# Fitting an antibody to an acidic beta-strand surface

How does an antibody grip a surface of beta strands where acidic side chains sit among hydrophobic ones? Covering a carboxylate costs it the company of water, so a binder must offer hydrogen bonds in return while also fitting against the nonpolar patches. The target posing this problem is a Ruminococcus protein annotated as an immunoglobulin, or possibly one domain of it.

Target sequence: MSDKLIRAERETIIIYNELDDAYIIDSSVQKHIRRFDKLGYECTDTQLYDDGTVCSKSYRVPVRAISFRNPEKRKVTEEQRQAARERFAKMRAEK

Starting antibody Fv: VH: EVQLVESGGGLIQPGGSLRLSCAASGLILIFYNMHWVRQAPGKGLEWVSVLRLSGRTNYADSVKGRFTISRNNSKNTLYLQMNSLRAEDTAIYYCARQKDYPLASWGQGTLVTVSS VL: DIQMTQSPSSVSASVGDRVTITCRASQGISISLAWYQQKPGKAPQLLIYAASNLQSGVPPRFSGSGSGTDFTLTITSLQPEDFASYYCQQHMYNYPSTFGGGTKVEIK

In silico complex, binder last:
């Protein structure tokens, strides 16, 4: 592949289908590729740029490696509320 | 059951055009890298093209600029548009599904003959 | 491009023989090598993936080995249904994908 991908063209795609019961991750985002390689995910497809650097990689990922978290489940204790109030008051006093 | 069925082959003159189709059942094409592989009579397998799940494509040097791989998602059908056909394009054309990296599912093939 | 050199191009063998087919990549491809069997008039079928893993339903007399550049397919006791053509394929490092030239296993 001769031309380097620009930021708008770089993506990470995660696909699950029940037939295969596994995740396929395809990525041209360099930091994601480095992370997946470090995690030891099985690389199943590679494309290089003409200069030999990696353009994209695909990975087969076991189901247990991916979880969907609830981003809204966060409890704030009274201690944490009090600490925040004290920090906010301090910041106002310093202005 | 996964099935891939090619069609659209036939006899064509040099310089002509054909469009091959690969109808898929038992899977959704957009979830896989889909390939065309050809085999000239009495010869070995030659990889032709891939349409990757990202939408990017790659071609063998022998067909670049003449062949175009594409799909119609609503019909679950892969295509190979072949232009400026040459005698050396004569082959059985297979579509194949890449599962991970091997070609795990193959169609039965469709014959393209390029001859005067 | 990664070239795959497959040898021999043909082999004459008898039922019960051990057959060894080799495939060499022009550069390292780790274990990203598949083996296919093709019977006359039929589409190819996957035998082995990731150099050494048998596809489901493939008899255990087939085995694959190797990594990097040198790979081997072995049939330890040739059966009548094994008379076919065999192809290796690399895919892992870049496009275009490439096949070996094939090996025809014929009855002696």
């Amino acid at each position: 592949m001769s031309d380097k991908l620009i930021r708008a063209e770089r993506e990470t795609i995660i696909i699950y289908n029940e037939l295969d019961d596994a995740y396929i991750i395809d990525s041209s985002v360099q930091k994601h590729i480095r992370r997946f390689d470090k995690l030891g995910y099985e690389c199943t497809d590679t494309q290089l740029y003409d200069d030999g650097t990696v353009c994209s990689k695909s990975y087969r990922v076991p189901v247990r490696a991916i979880s969907f978290r609830n981003p809204e489940k966060r409890k704030v204790t009274e201690e944490q509320r009090q600490a925040a109030r004290e920090r906010f008051a301090k910041m106002r006093a310093e202005k | 059951e996964v099935q891939l069925v090619e069609s659209g082959g036939g006899l064509i003159q040099p310089g002509g055009s054909l469009r091959l189709s690969c109808a898929a059942s038992g899977l959704i094409l957009i979830f896989y890298n889909m390939h065309w592989v050809r085999q000239a009579p009495g010869k070995g397998l030659e990889w032709v093209s891939v349409l990757r799940l990202s939408g990017r494509t790659n071609y063998a040097d022998s067909v670049k600029g003449r062949f175009t791989i594409s799909r119609n998602n609503s019909k679950n059908t892969l295509y190979l548009q072949m232009n400026s056909l040459r005698a050396e394009d004569t082959a059985i054309y297979y579509c194949a599904r890449q599962k991970d990296y091997p070609l795990a599912s193959w169609g039965q093939g469709t014959l393209v003959t390029v001859s005067s | 491009d990664i070239q795959m050199t497959q040898s021999p191009s043909s082999v004459s063998a008898s039922v019960g023989d051990r057959v060894t087919i080799t495939c060499r990549a022009s550069q390292g491809i780790s274990i990203s090598l598949a083996w296919y069997q093709q019977k006359p008039g039929k589409a190819p079928q996957l035998l082995i993936y990731a150099a050494s893993n048998l596809q489901s339903g493939v008899p255990p007399r087939f085995s694959g080995s190797g990594s990097g550049t040198d790979f081997t397919l072995t049939i330890t006791s040739l059966q009548p249904e094994d008379f076919a053509s065999y192809y290796c394929q690399q895919h892992m490092y870049n496009y275009p994908s490439t096949f070996g030239g094939g090996t025809k296993v014929e009855i002696k």

Residues are numbered sequentially along each chain. All structures and binding effects here are computed predictions, with none measured at the bench. Each mutant is built on and compared with the current lead, initially the starting antibody.

Mutant 1. What does light-chain Y93K do in CDR-L3? Prediction: it binds worse, and the tyrosine stays. The ring only grazes target T46 and L48, and the lysine cannot be placed reliably, so the contacts leave the loss largely unexplained.

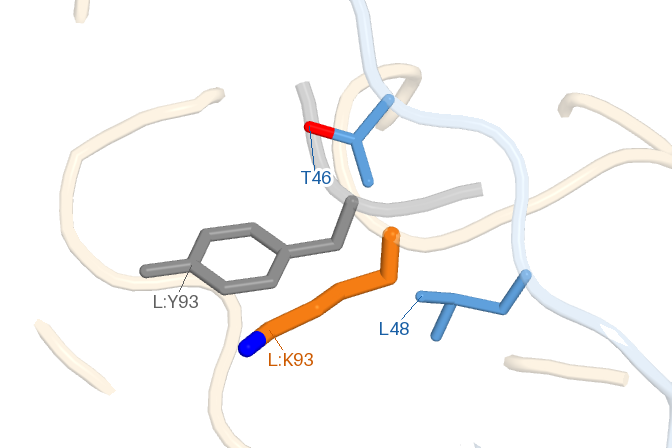
Light-chain Y93K near target T46 and L48, with the old side chain gray, the new one orange and target residues blue. Each close-up shows one of several predicted models, with close polar atoms joined by dashes; a bond that most other predictions lack is treated as absent in the text.

Mutant 2. How does heavy-chain K99T fare in CDR-H3? Prediction: it ranks lower and is dropped. The lysine forms a salt bridge with target D20. Threonine's position is uncertain, but a short, neutral side chain cannot supply that charge pairing, which may explain the decline.

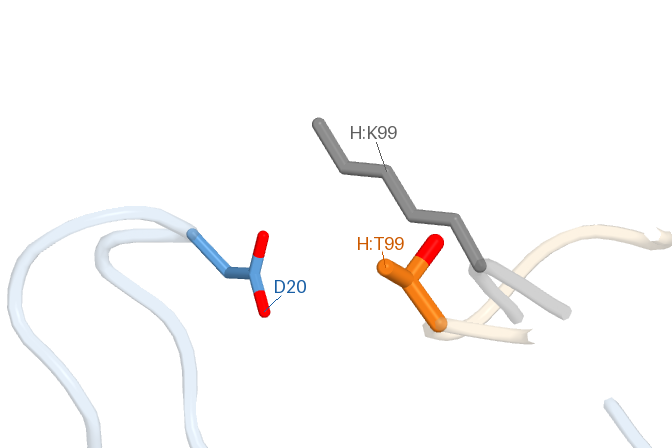
Heavy-chain K99T beside target D20.

Mutant 3. What follows from light-chain Y95R in CDR-L3? Prediction: expected affinity is far lower, so the current lead stands. The tyrosine lies against target D45 and hydrogen bonds to it, while arginine has no dependable pose. An opposite charge apparently cannot replace the ring's shape and well-placed hydroxyl.

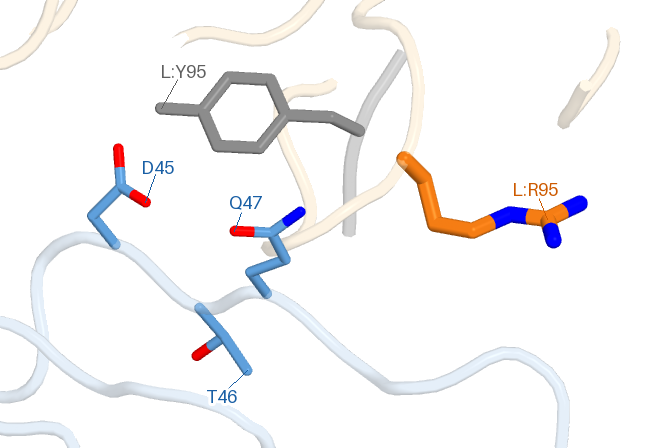
Light-chain Y95R, laid onto the earlier design's pose, with target D45, T46 and Q47.

Mutant 4. What about heavy-chain S54M with light-chain N94Q? Prediction: the pair binds far worse and is discarded. The CDR-H2 serine skims target E11, I13 and D26, while the CDR-L3 asparagine rests on target L48 and hydrogen bonds to its backbone. Neither replacement is placed with confidence. Longer side chains may fit poorly at either site, but their effects cannot be separated.

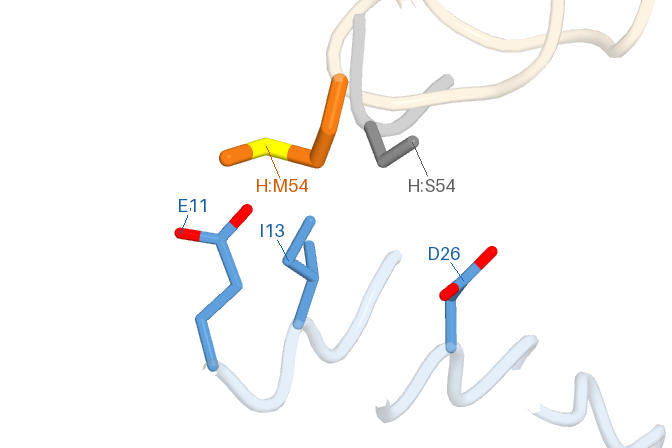
Heavy-chain S54M near target E11, I13 and D26.

Mutant 5. How does CDR-L3 respond to light-chain M92L? Prediction: binding weakens, and methionine remains. It touches target C43, and its backbone hydrogen bonds to target T46, including a main-chain pairing. Leucine's geometry is unresolved, though its branched side chain might crowd this close approach of backbones.

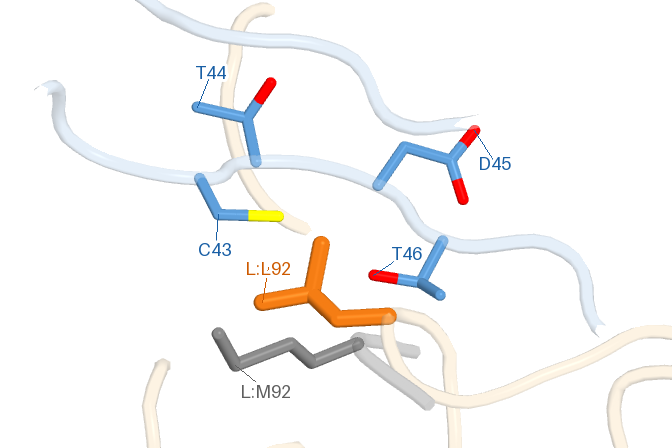
Light-chain M92L alongside target C43, T44, D45 and T46.

Mutant 6. What happens with heavy-chain R97Y at the base of CDR-H3? Prediction: it binds better and becomes the current lead. Arginine only brushes target D20, and tyrosine makes no consistent target contact. Elsewhere, light-chain M92 gains packing against target D45. The benefit may be indirect, perhaps through loop shape, but the contacts do not establish a cause.

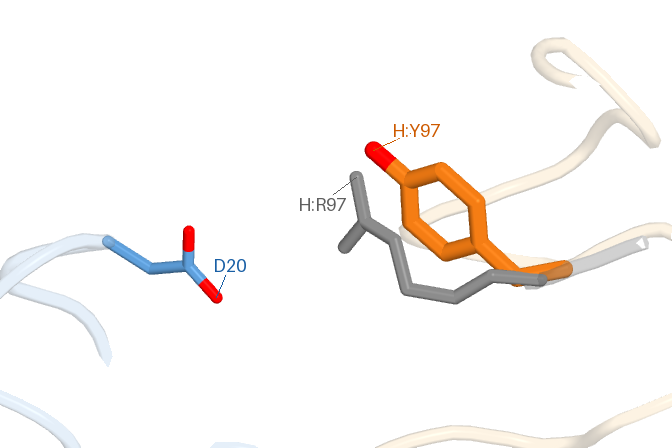
Heavy-chain R97Y with target D20.

Mutant 7. What do heavy-chain Y32S and N33S do to CDR-H1? Prediction: the mutant ranks lower and is set aside. The tyrosine's hydrogen bond to target D20 disappears, as does the asparagine's to target D45. Heavy-chain Q98 gains a bond to that same D45, while heavy-chain L53 loses its packing on target I15. Serine may be too short at either position or both.

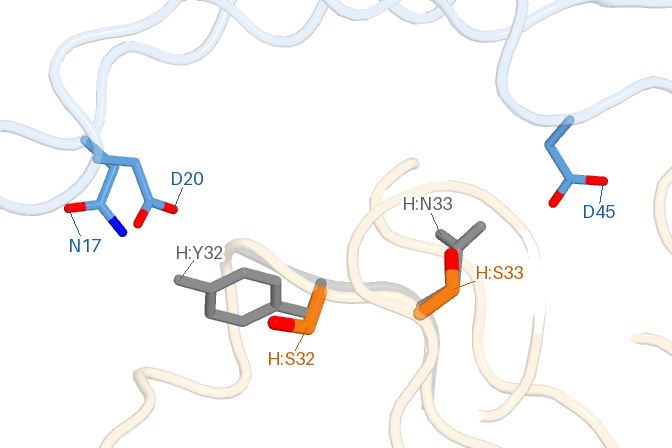
Heavy-chain Y32S and N33S with target N17, D20 and D45.

Mutant 8. Where does heavy-chain D100Y in CDR-H3 rank? Prediction: it ranks higher, joining heavy-chain R97Y in the current lead. Aspartate forms a salt bridge with target R60. Tyrosine gives up that pairing but lies against target D20, I24 and R60 and hydrogen bonds to the aspartate. Heavy-chain Y32 switches its bond from target D20 to N17, and heavy-chain F31 and Y101 lose packing on target N17 and T44, respectively. The ring's broader coverage plausibly outweighs these losses.

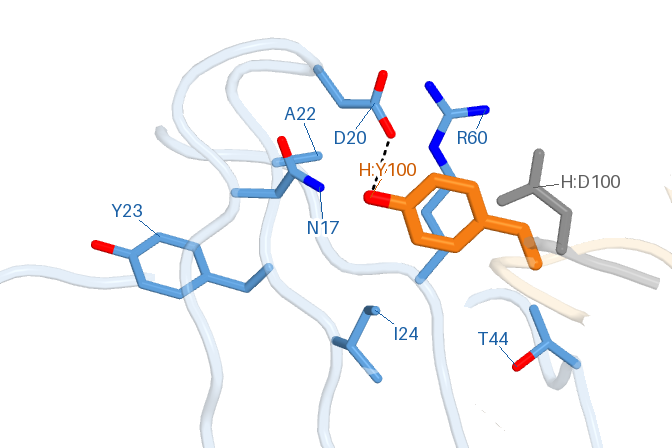
Heavy-chain D100Y among target D20, A22, I24 and R60.

Mutant 9. What comes of heavy-chain R56Q plus light-chain Y93R? Prediction: binding weakens sharply, and neither is kept. The original CDR-H2 arginine has only glancing contacts, including target E11 and D26, while the tyrosine now leans on target L48. Both new positions are uncertain. Losing positive charge near acids, or a ring beside leucine, could each contribute.

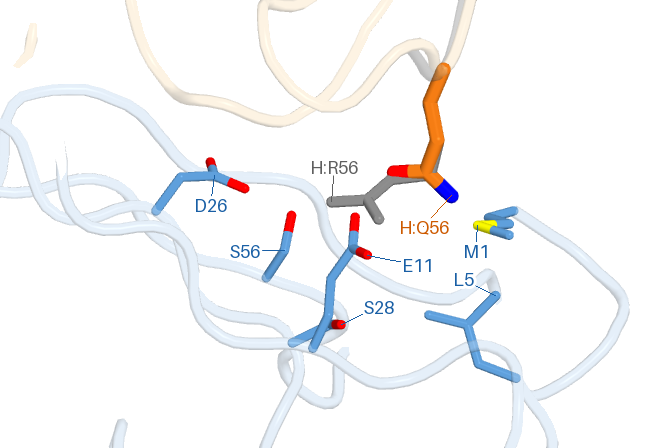
Heavy-chain R56Q, overlaid on the earlier design's pose, near target E11, D26 and S56.

Mutant 10. How do heavy-chain Y100W and light-chain Y95L fare together? Prediction: computed affinity is much lower, so both tyrosines stay. The heavy-chain ring hydrogen bonds to target D20, and the light-chain ring to target D45. Neither substitute can be located reliably. Both lack a hydroxyl, a possible cause that cannot be pinned on either alone.

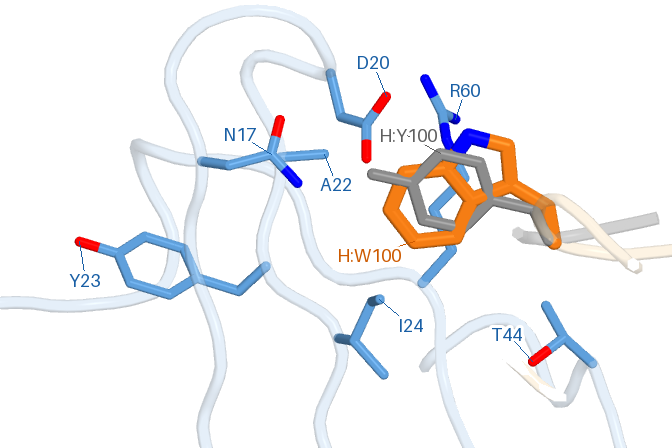
Heavy-chain Y100W with target D20, I24 and R60.

Mutant 11. What is the effect of heavy-chain Y101R in CDR-H3? Prediction: it binds far worse and is rejected. The tyrosine scarcely reaches target E42 and R60, and the new arginine has no trustworthy placement. Repulsion from target R60 is conceivable, but such faint contacts do not explain so large a drop.

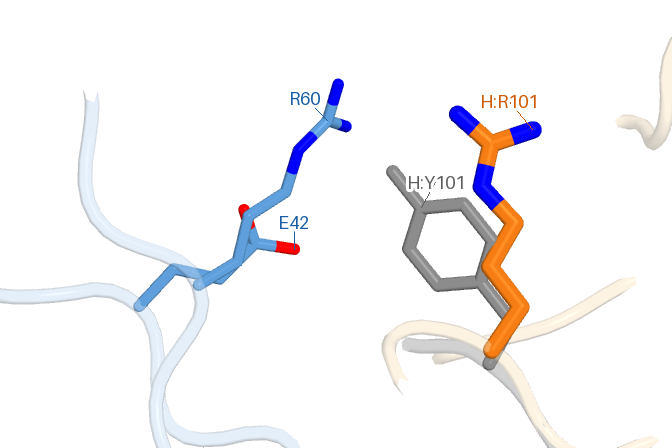
Heavy-chain Y101R, laid onto the earlier design's pose, beside target E42 and R60.

Mutant 12. What does heavy-chain Y100L change? Prediction: it ranks lower, leaving the current lead intact. Leucine keeps the packing on target R60 but loses target I24 and D20, although heavy-chain Y32 regains its bond to the latter. This suggests that tyrosine's reach and hydroxyl offer more than hydrophobicity alone.

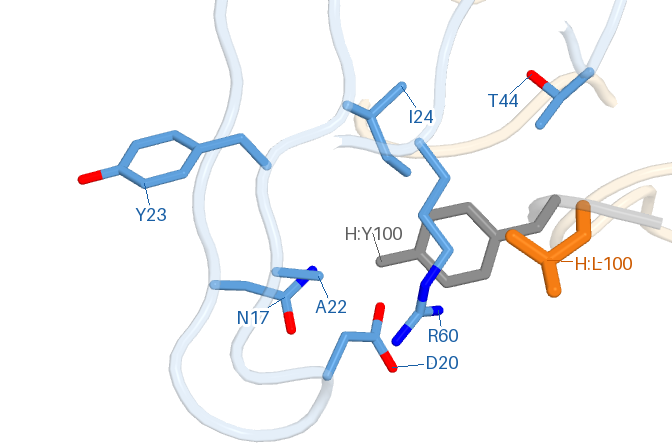
Heavy-chain Y100L near target D20, I24 and R60.

Mutant 13. What if heavy-chain L53Y accompanies light-chain Y93A? Prediction: modelled affinity falls steeply, and the pair is dropped. The CDR-H2 leucine nestles against target I13, I15 and D26, and the light-chain tyrosine covers target L48. With the new arrangement unclear, crowding at the first site and lost packing at the second are both candidates.

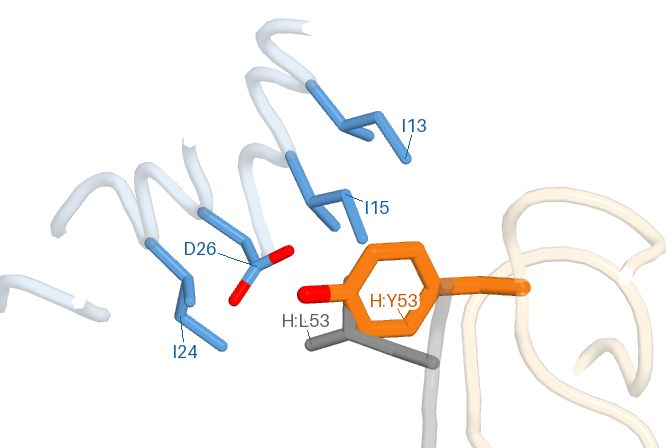
Heavy-chain L53Y with target I13, I15, I24 and D26.

Mutant 14. How does heavy-chain R52T combine with light-chain N94W? Prediction: the mutant ranks far lower and goes no further. The CDR-H2 arginine hydrogen bonds to target Q47 and S56, and the asparagine to the backbone of target L48. Neither replacement has a clear pose. Threonine may be too short, or tryptophan too bulky, to preserve those bonds.

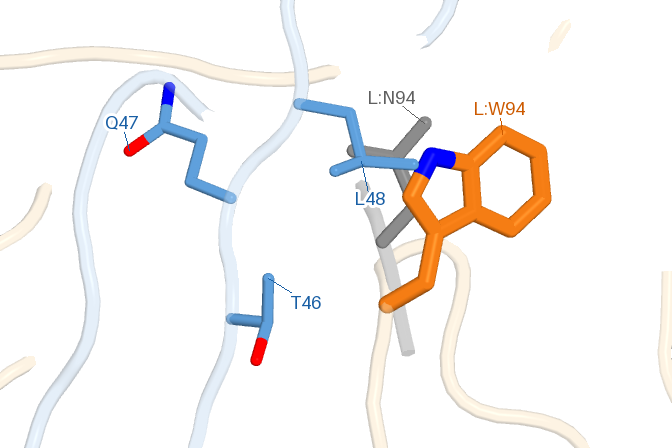
Light-chain N94W beside target T46, Q47 and L48.

Mutant 15. What happens when heavy-chain Y100W and Y101R are paired? Prediction: binding is much weaker, and the current lead holds. The mutations remove the ring covering target D20, I24 and R60 and its neighbour near target E42, leaving the new contacts uncertain. Heavy-chain Y101R ranks far lower by itself, so tryptophan's own effect remains unknown.

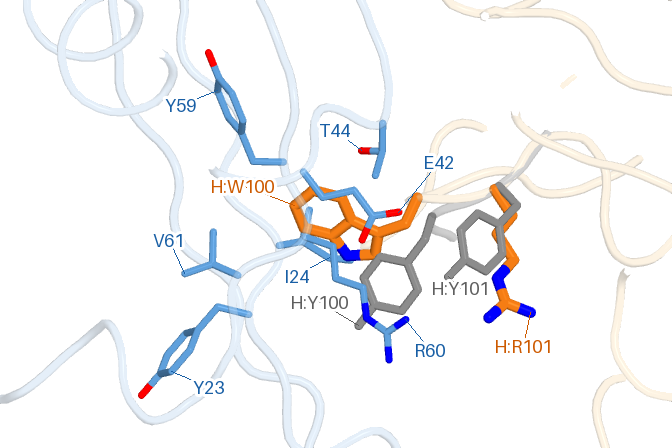
Heavy-chain Y100W and Y101R, overlaid on the earlier design's pose, with target I24, E42, T44 and R60.

Mutant 16. What about heavy-chain N33H with light-chain H91N? Prediction: the pair binds worse and is not retained. The new histidine trades a hydrogen bond to target D45 for packing there and a bond to target S58. In CDR-L3, the faint touch on target D45 fades, and light-chain Y93 loses its packing on target L48. Heavy-chain R52 gains salt bridges to target D26 and D45, and heavy-chain R56 meets target M1, but these apparently do not compensate.

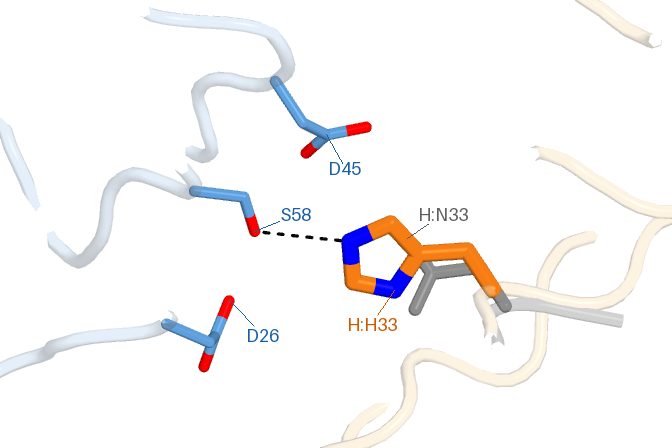
Heavy-chain N33H among target D26, D45 and S58.

Mutant 17. What results from heavy-chain L53V with light-chain M92G? Prediction: binding strengthens, and both enter the current lead. Valine keeps the packing on target I15 and D26 but releases I13. Glycine gives up packing on target T44 while preserving the backbone bonds to target T46. Heavy-chain Y100 shifts from target D20 to a hydrogen bond with D21, heavy-chain Y32 moves from target N17 to D20, and heavy-chain Q98 bonds to target D45. Smaller side chains may let the loops settle, though neither mutation can be credited alone.

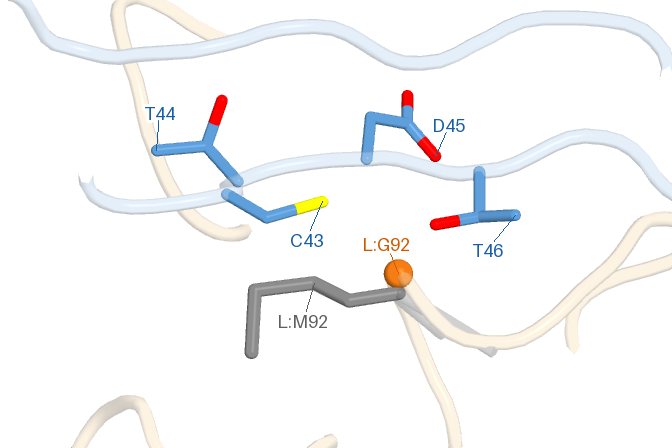
Light-chain M92G alongside target C43, T44, D45 and T46.

Mutant 17 is the best design overall, carrying heavy-chain L53V, R97Y and D100Y and light-chain M92G. It is predicted to bind far better than the starting antibody, and its interface is modelled with confidence.

Final sequence: VH: EVQLVESGGGLIQPGGSLRLSCAASGLILIFYNMHWVRQAPGKGLEWVSVLRVSGRTNYADSVKGRFTISRNNSKNTLYLQMNSLRAEDTAIYYCAYQKYYPLASWGQGTLVTVSS VL: DIQMTQSPSSVSASVGDRVTITCRASQGISISLAWYQQKPGKAPQLLIYAASNLQSGVPPRFSGSGSGTDFTLTITSLQPEDFASYYCQQHGYNYPSTFGGGTKVEIK

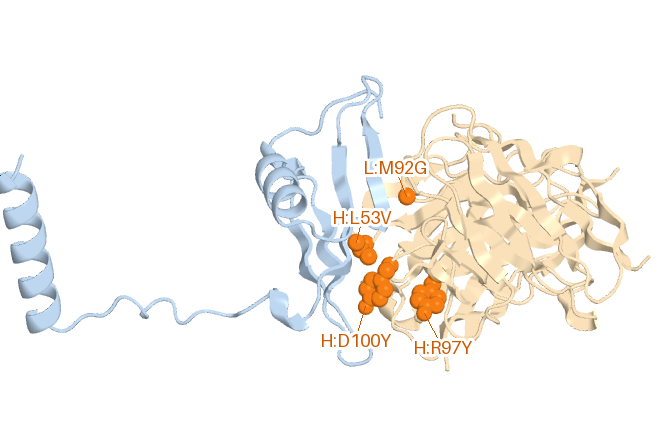
The final complex, with the target pale blue, the binder pale orange and side chains that differ from the start as orange spheres.

The predictions favor meeting this target's acids mostly with neutral hydrogen bond donors. Target D45 is held by heavy-chain N33 and Q98 and light-chain Y95. Tyrosines at heavy-chain 32, 100 and 101 bond to target D20, D21 and E42, respectively, while also providing packing. Positive charge appears useful at heavy-chain K99, which pairs with target D20.

Along the strands, the favored design uses light-chain G92 and N94 to reach the backbone of target T46 and L48, with the ring of light-chain Y93 covering that leucine. Hydrophobic heavy-chain F31 and compact V53 cover target I15. Tyrosine is also preferred to arginine at heavy-chain 97, despite making no steady contact.

The predictions argue against replacing interface tyrosines with lysine or arginine simply because the target is acidic, and against leucine at light-chain 92 or heavy-chain 100. Less certainly, since the evidence comes from paired mutations, they disfavor shortening heavy-chain 32 and 33 or adding bulk at heavy-chain 53 and light-chain 94.